# Mutations in a minibinder designed against a DUF4178 domain-containing protein

The target is a DUF4178 domain-containing protein from Gammaproteobacteria.

Target sequence: MLIELEKARTRKNVVRIFREELDGPDSWSDGFVVDANEEMVLLQLVDDSVRLNGYQILFLEDISDFAHPAPFNDFQKRVLALREEDVADPEVDLDDLAVLLMDISEEYGLVTLHREEVEPDSCEIGRVIRADAVTYELEEIGSDARWFDDTFEYDLYDITRIEFGGAYEEALLMANEDMGEDSYELSDDYPDDDRAEDEQ

Starting minibinder sequence: NEEEDELRAFAEERLQEIQQEFDDGNLSEDEALEALEQLNAQIEEMAEEFGDPAFGARLVVELTREFVAHILQ

Predicted structure:
Amino acid sequence: MLIELEKARTRKNVVRIFREELDGPDSWSDGFVVDANEEMVLLQLVDDSVRLNGYQILFLEDISDFAHPAPFNDFQKRVLALREEDVADPEVDLDDLAVLLMDISEEYGLVTLHREEVEPDSCEIGRVIRADAVTYELEEIGSDARWFDDTFEYDLYDITRIEFGGAYEEALLMANEDMGEDSYELSDDYPDDDRAEDEQ
Amino acid sequence: NEEEDELRAFAEERLQEIQQEFDDGNLSEDEALEALEQLNAQIEEMAEEFGDPAFGARLVVELTREFVAHILQ
């Protein structure tokens, strides 16, 4: 598998990756191979609108099949070239999963972590603040772009998919940063006296 | 560190031999890929023996990239 991923990376073709046991037979990921080793592959994702949209890391042990090139490879590459969208190297190191999570969190602000064998219907989005060979600790952000009050600890090797640098993560960060700026309070803007609801 | 240098030198020499046999027409592409897979398995075993499997894994990726670049040029 590694040799074929390296061929796809060198030829700069879109690949289609299948994880039948985790995603079922009718779901896949389309992307450019940016980096790979014997454990993981890093993809620059191509979305349904033929735009580059973030990065995904998948584990080779979970991959049941892949197509190189992906269907419609020439069309997708032509559209991306016309849009002047170039595949970018996020410059993350795949050698150590715990270090990888810390580096993504530091460089990109948010990471999306899937634990599909444990929680198939949901994922966690946040910032990894500590990781070692066994566990990681996550400051989670909600779909309202608010940080949770508590942090959560998870088993490192429950992770089955990692996503970062996409439009949704960027939207969460943008909304979260705006809320921080909106917290600047002018002394006469908010009457907390006669029309305020009871603060309980 | 000396063990890493020795393993890297061994791996690079063996890769060059595989590439030369491929260029000379003595190995088909499939035969050269099989030889590379055997070399990579040996590298991982040797790296595990001196206690640095992470070094072995990185070296396997480096050799695979170098070989793919060679056969696709």

All structures and binding outcomes described here are computed predictions, and none comes from an experiment.

## V60Y, T64V, R65E and I71G

With these mutations in the binder's third helix, the modelled interface deteriorates sharply, and the starting design remains the current lead. There, Val60 rests against target Glu38, Thr64 against target Ile3 and Glu6, and Ile71 grazes target Lys7. Binder Arg65 forms salt bridges with target Glu6 and Asp35, although it also lies near the target's positive Arg9. The variant has no reliable pose. Placing glutamate beside two acidic residues may cause repulsion, but no single mutation can be blamed.

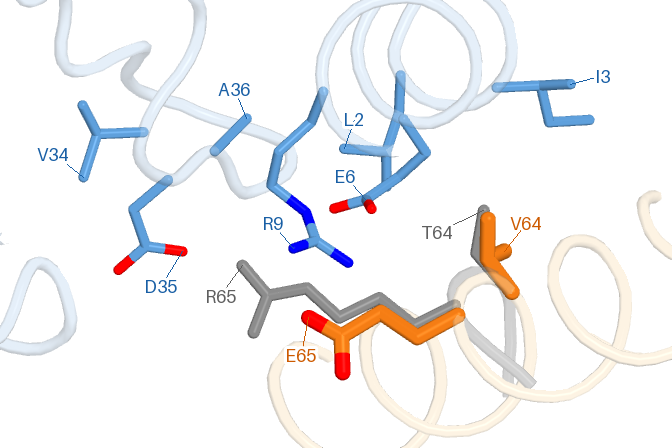
R65E and T64V, laid onto the earlier pose, near target Ile3, Glu6, Arg9 and Asp35, with old side chains in gray, new ones in orange and target residues in blue. These views use one predicted model apiece and draw its polar contacts as dashes; a bond that most other predictions lack is treated as absent in the text.

## E44K

Computed binding goes up substantially with E44K. Glu44, on the binder's second helix, sits close to Glu38 in a target loop, bringing two negative charges together. Lysine instead lies against Glu38 and forms a salt bridge with it. Turning a repulsion into an attraction probably accounts for the gain, and this variant becomes the current lead.

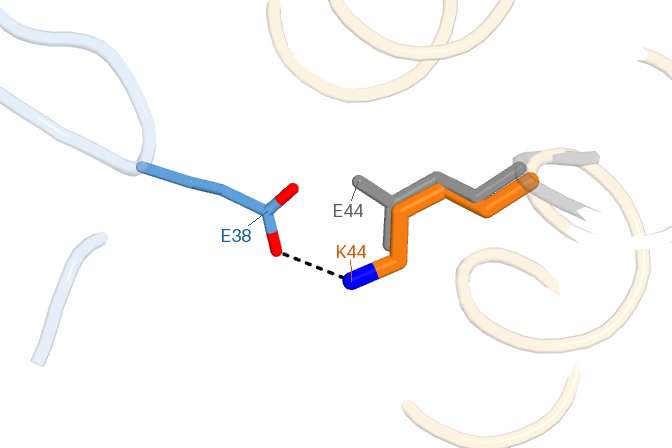
E44K beside target Glu38.

## V60N, T64M, R65H and L72W

This variant comes out far behind in the prediction and is dropped. In the current lead, binder Val60 touches target Glu38, Thr64 fits against target Leu2, Ile3 and Glu6, and Arg65 pairs with target Glu6 and Asp35. Binder Leu72 covers target Lys7, Thr10 and Arg11. No dependable pose emerges after the mutations. Larger side chains at 64 and 72 could crowd the target helix, and a mostly neutral histidine is a poor substitute in a salt bridge.

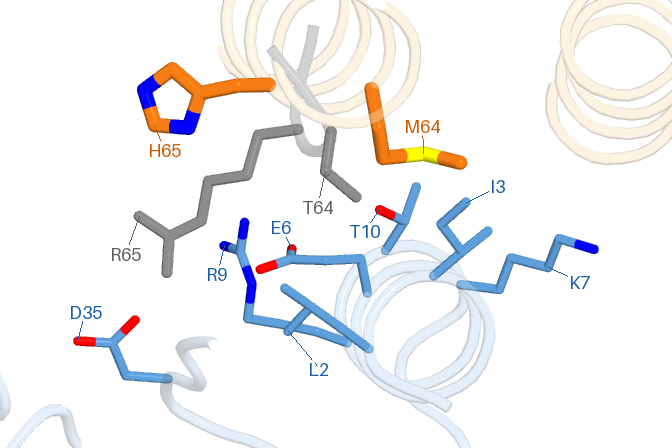
R65H and T64M with target Leu2, Ile3, Glu6, Arg9 and Asp35.

## E21Q

E21Q leaves computed binding essentially unchanged. The position is on the binder's first helix, where neither glutamate nor glutamine makes a lasting contact with the target, so the charge seems to matter little. The current lead keeps Glu21.

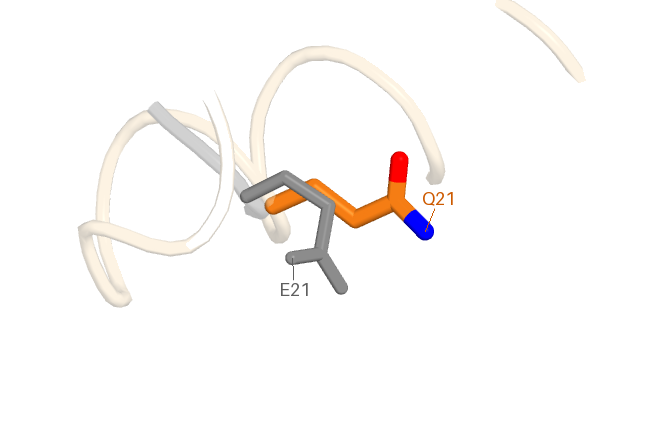
E21Q, with no target residue near enough to be drawn.

## A69P

The modelled interface improves with A69P, which joins E44K in the current lead. Ala69, late in the binder's third helix, has no persistent target contact, whereas proline rests on target Thr10.

Contacts also shift along the binder's second helix. Glu29 moves its salt bridge from target Lys7 to Arg11, Leu33 moves from target Ile3 to Lys7, and Glu37 gains contact with target Ile3. Binder Lys44 stops packing against target Glu38 but keeps the salt bridge. Proline usually disrupts helices, yet it may be tolerated this near the chain's end, and the benefit could come from either its own contact or the wider adjustment.

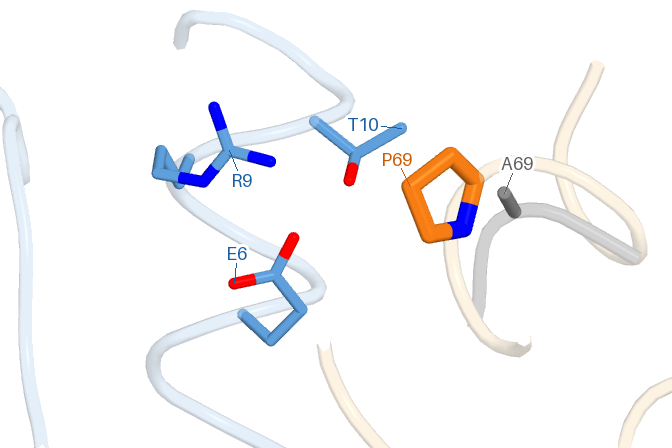
A69P near target Glu6, Arg9 and Thr10.

## L33I

L33I is predicted to destabilize the complex and is not kept. Leu33, on the binder's second helix, lies against target Lys7, and isoleucine touches both Lys7 and Ile3. The added contact does not explain the loss. Isoleucine branches closer to the backbone and may suit this helical position less well.

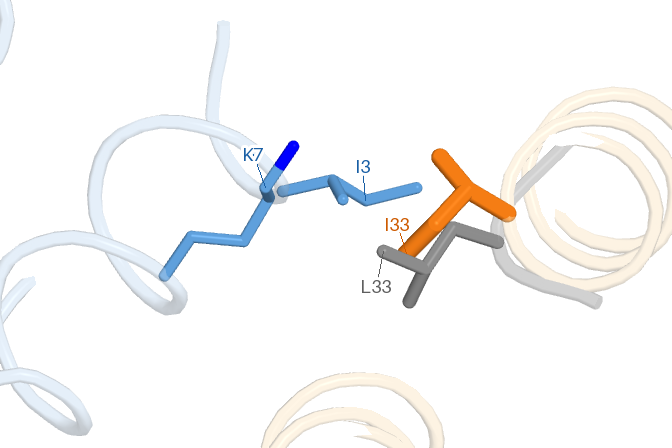
L33I with target Ile3 and Lys7.

## L33E, V60K, T64R and R65H

Together these mutations are expected to reduce affinity greatly, so the current lead stands. In the lead, binder Leu33 meets target Lys7, Val60 only brushes target Leu2 and Glu38, Thr64 sits against target Leu2, Ile3 and Glu6, and Arg65 bridges to target Asp35. The variant cannot be placed with confidence. A long, charged arginine at 64 seems ill suited to the greasy Leu2 and Ile3, and histidine at 65 would probably weaken the ion pair, but the effects are not separable.

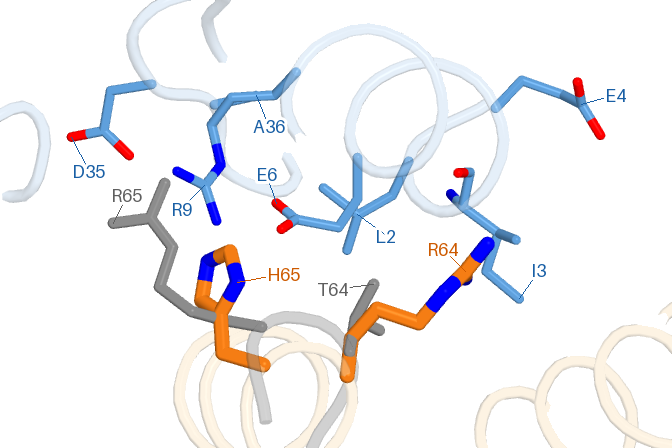
R65H and T64R, superimposed on the earlier pose, near target Leu2, Ile3, Glu6, Arg9 and Asp35.

## K44A, V68A, P69A and L72E

Computed binding goes down steeply for this combination, which is discarded. The mutations remove the binder lysine that pairs with target Glu38, the valine lying on target Glu6 and Lys7, the proline on target Thr10, and the leucine across target Lys7, Thr10 and Arg11. The resulting pose is too uncertain to read. Glutamate at 72 might appear to complement its basic neighbours, but any such attraction seems insufficient to offset the lost salt bridge and nonpolar surface.

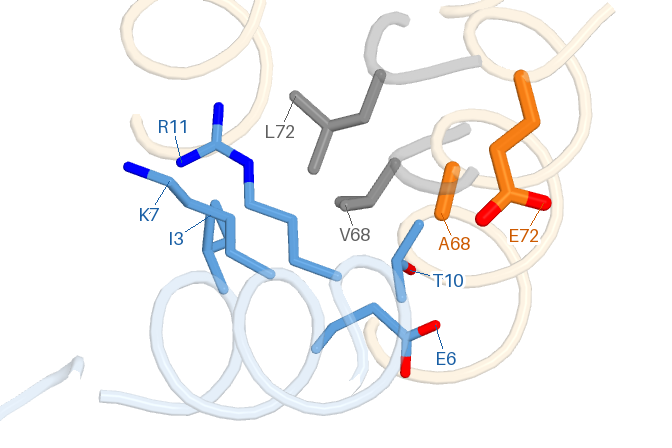
V68A and L72E, overlaid on the earlier pose, with target Glu6, Lys7, Thr10 and Arg11.

## T64V

On its own, T64V comes out level with the current lead in the prediction. Valine touches the same target residues as threonine: Leu2, Ile3 and Glu6. The two side chains are nearly identical in shape, which suggests that fit matters more here than the hydroxyl group. Thr64 is retained.

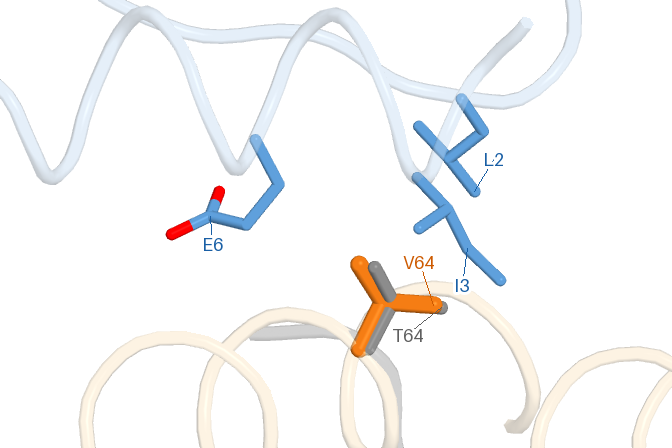
T64V against target Leu2, Ile3 and Glu6.

## T64M

The modelled interface deteriorates markedly with T64M, and the mutation is set aside. Methionine keeps the contacts of binder Thr64 with target Leu2 and Ile3 but loses the one with Glu6. Since valine is tolerated, nonpolar character is unlikely to be the problem. More plausibly, the long, unbranched side chain fits poorly in a space suited to a compact, branched one.

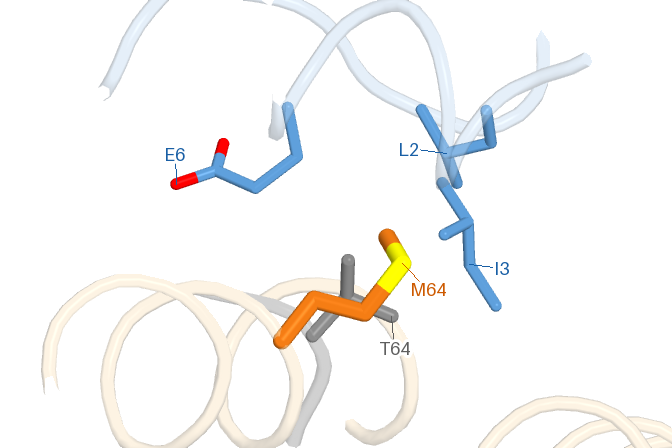
T64M against target Leu2, Ile3 and Glu6.

## L36F, E37D, K44E and R65S

These mutations are predicted to destabilize the complex severely and are not carried forward. In the current lead, binder Leu36 and Glu37 both lean on target Ile3, while binder Lys44 and Arg65 pair with target Glu38 and Asp35, respectively. The variant settles into no trustworthy pose. K44E reverses an earlier favorable mutation and serine cannot form a salt bridge, so lost charge pairing is a likely contributor, possibly alongside a poorer fit around Ile3.

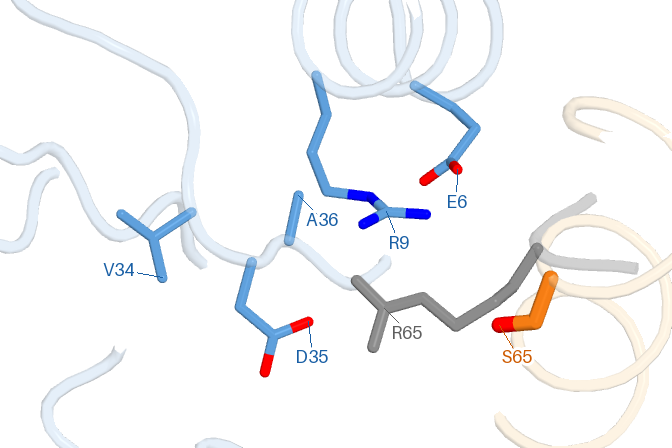
R65S, placed on the earlier pose, near target Glu6, Arg9 and Asp35.

## L36R, V60K, V68N and P69H

In the prediction this variant falls far behind, leaving the current lead in place. Before the mutations, binder Leu36 contacts target Ile3, Val60 skims target Leu2 and Glu38, Val68 meets target Glu6 and Lys7, and Pro69 meets target Thr10. Afterwards the binder docks elsewhere, with Arg36 and Lys60 just reaching target Asp121, Asn68 on target Phe148 and His69 on target Glu124. Making these nonpolar positions polar or charged probably spoils the match to the original site.

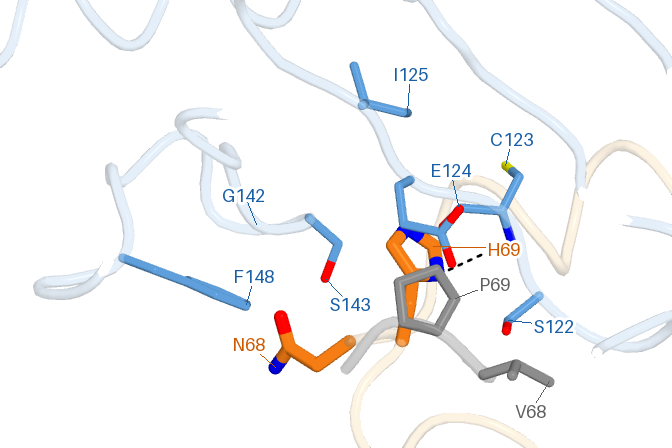
V68N and P69H, with the old binder laid onto the new pose, near target Cys123, Glu124, Ile125 and Phe148.

## A41D, E49A, A57S and R65K

This set of mutations is expected to enhance affinity, and all four enter the current lead. Positions 41 and 49 on the binder's second helix have no stable target contact before or after. On the third helix, Ala57 simply touches target Glu38, whereas serine hydrogen-bonds to it. Lys65 preserves the salt bridge to target Asp35 without the close approach to target Arg9 that arginine makes. Binder Lys44 also regains its packing against target Glu38. The new hydrogen bond and the eased repulsion are both plausible benefits, though neither is tested alone.

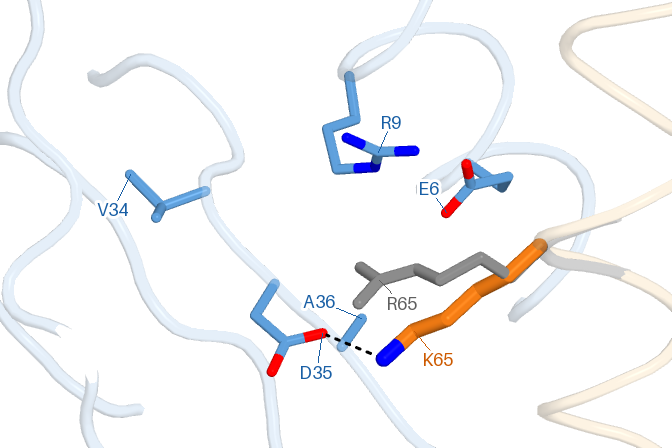
R65K with target Glu6, Arg9 and Asp35.

## E29K, L33V, K65Y and Q73E

A large drop in computed binding follows these mutations, and the current lead is unchanged. In the lead, binder Glu29 pairs with target Arg11, Leu33 lies on target Lys7 and Lys65 pairs with target Asp35, while the terminal Gln73 has no regular partner. No credible pose is found for the variant. Lysine at 29 would be expected to repel Arg11 and tyrosine at 65 lacks a charge for Asp35, so both ion pairs are probably forfeited.

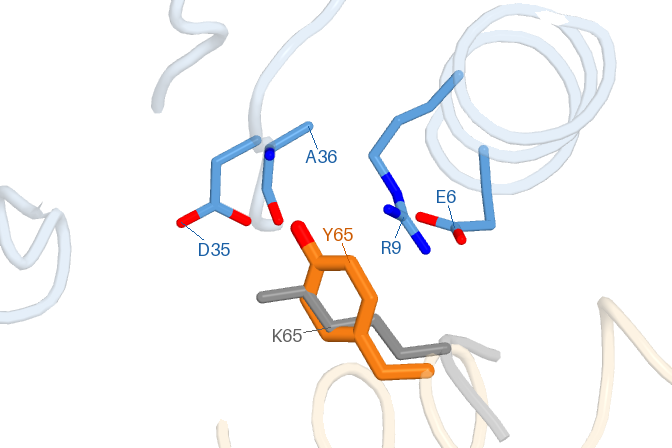
K65Y, set onto the earlier pose, near target Glu6, Arg9 and Asp35.

## V68T

V68T is predicted to destabilize the complex strongly and is rejected. Threonine contacts target Glu6 and Lys7 just as binder Val68 does, so the contacts alone give no reason for the loss. The shapes are similar, but a hydroxyl replaces a methyl group. This position may rest on the hydrocarbon stretches of those charged side chains, where burying a polar group would be costly.

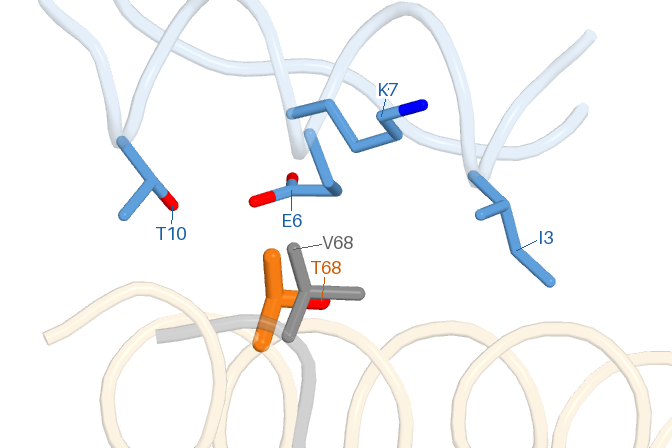
V68T near target Ile3, Glu6, Lys7 and Thr10.

## E37Q

The modelled interface holds steady with E37Q. Both glutamate and glutamine at this position on the binder's second helix lie against target Ile3. The contact presumably uses the carbon chain they share, with little role for the charge. The current lead keeps Glu37.

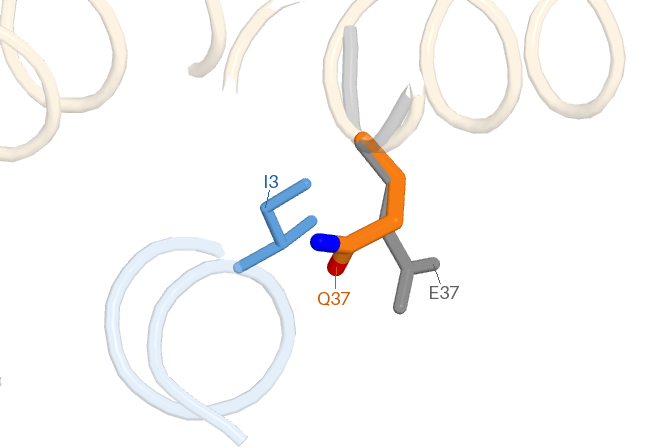
E37Q beside target Ile3.

## T64V with Ser57 and Lys65 present

T64V makes no appreciable difference to computed binding in this background either. Valine again reproduces threonine's contacts with target Leu2, Ile3 and Glu6, supporting the view that shape governs this position. Thr64 stays.

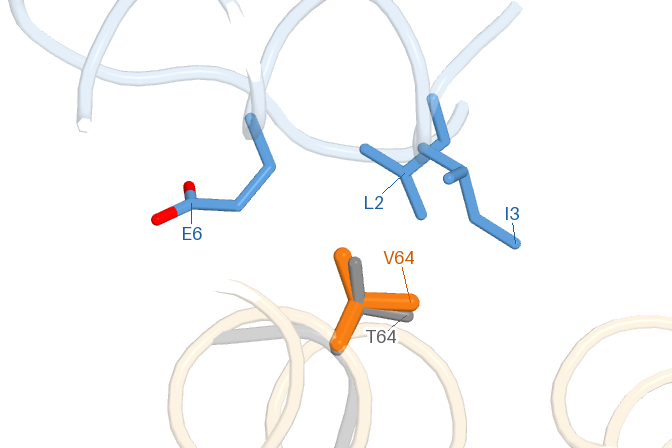
T64V with target Leu2, Ile3 and Glu6.

## The final design

The best design carries A41D, E44K, E49A, A57S, R65K and A69P. It comes out far ahead of the starting design in the prediction, and its interface is modelled with confidence.

Final sequence: NEEEDELRAFAEERLQEIQQEFDDGNLSEDEALEALEQLNDQIKEMAEAFGDPAFGSRLVVELTKEFVPHILQ

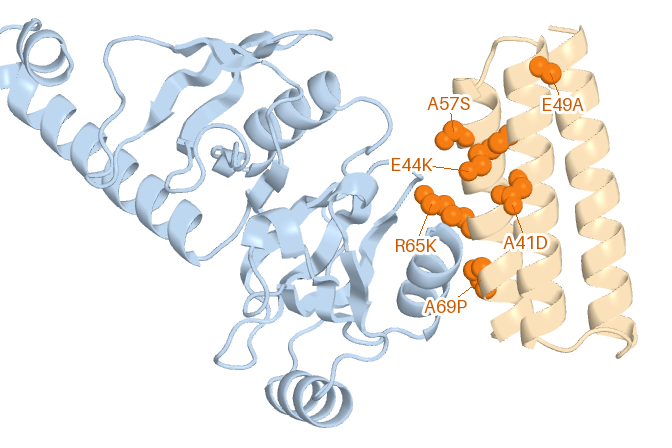
The whole final complex, with the target in pale blue, the binder in pale orange and side chains that differ from the start as orange spheres.

## What the predictions favor against this target

The predictions favor a binder whose second and third helices cover the target's N-terminal helix and reach the nearby acidic residues Asp35 and Glu38. The clearest gain comes from a positive side chain at binder position 44, opposite target Glu38. Binder Ser57 hydrogen-bonds to the same glutamate, Lys65 pairs with target Asp35, and Glu29 pairs with target Arg11, although these three are not tested individually.

Along the target helix, close fit appears to matter most. Binder position 64 takes a small, branched threonine or valine against target Leu2, Ile3 and Glu6, while position 68 favors nonpolar valine over threonine. Leucine is preferred to isoleucine at binder position 33, and proline to alanine at 69. Binder Leu36 on target Ile3, Val61 on target Asn37 and Leu72 across target Lys7, Thr10 and Arg11 complete the packing. Glutamate and glutamine serve about equally at binder positions 21 and 37.

The predictions argue against a negative charge at binder position 44, a long side chain such as methionine at 64, and a polar one at 68. Every variant without lysine or arginine at 65 also fares badly, though always in combination with other mutations.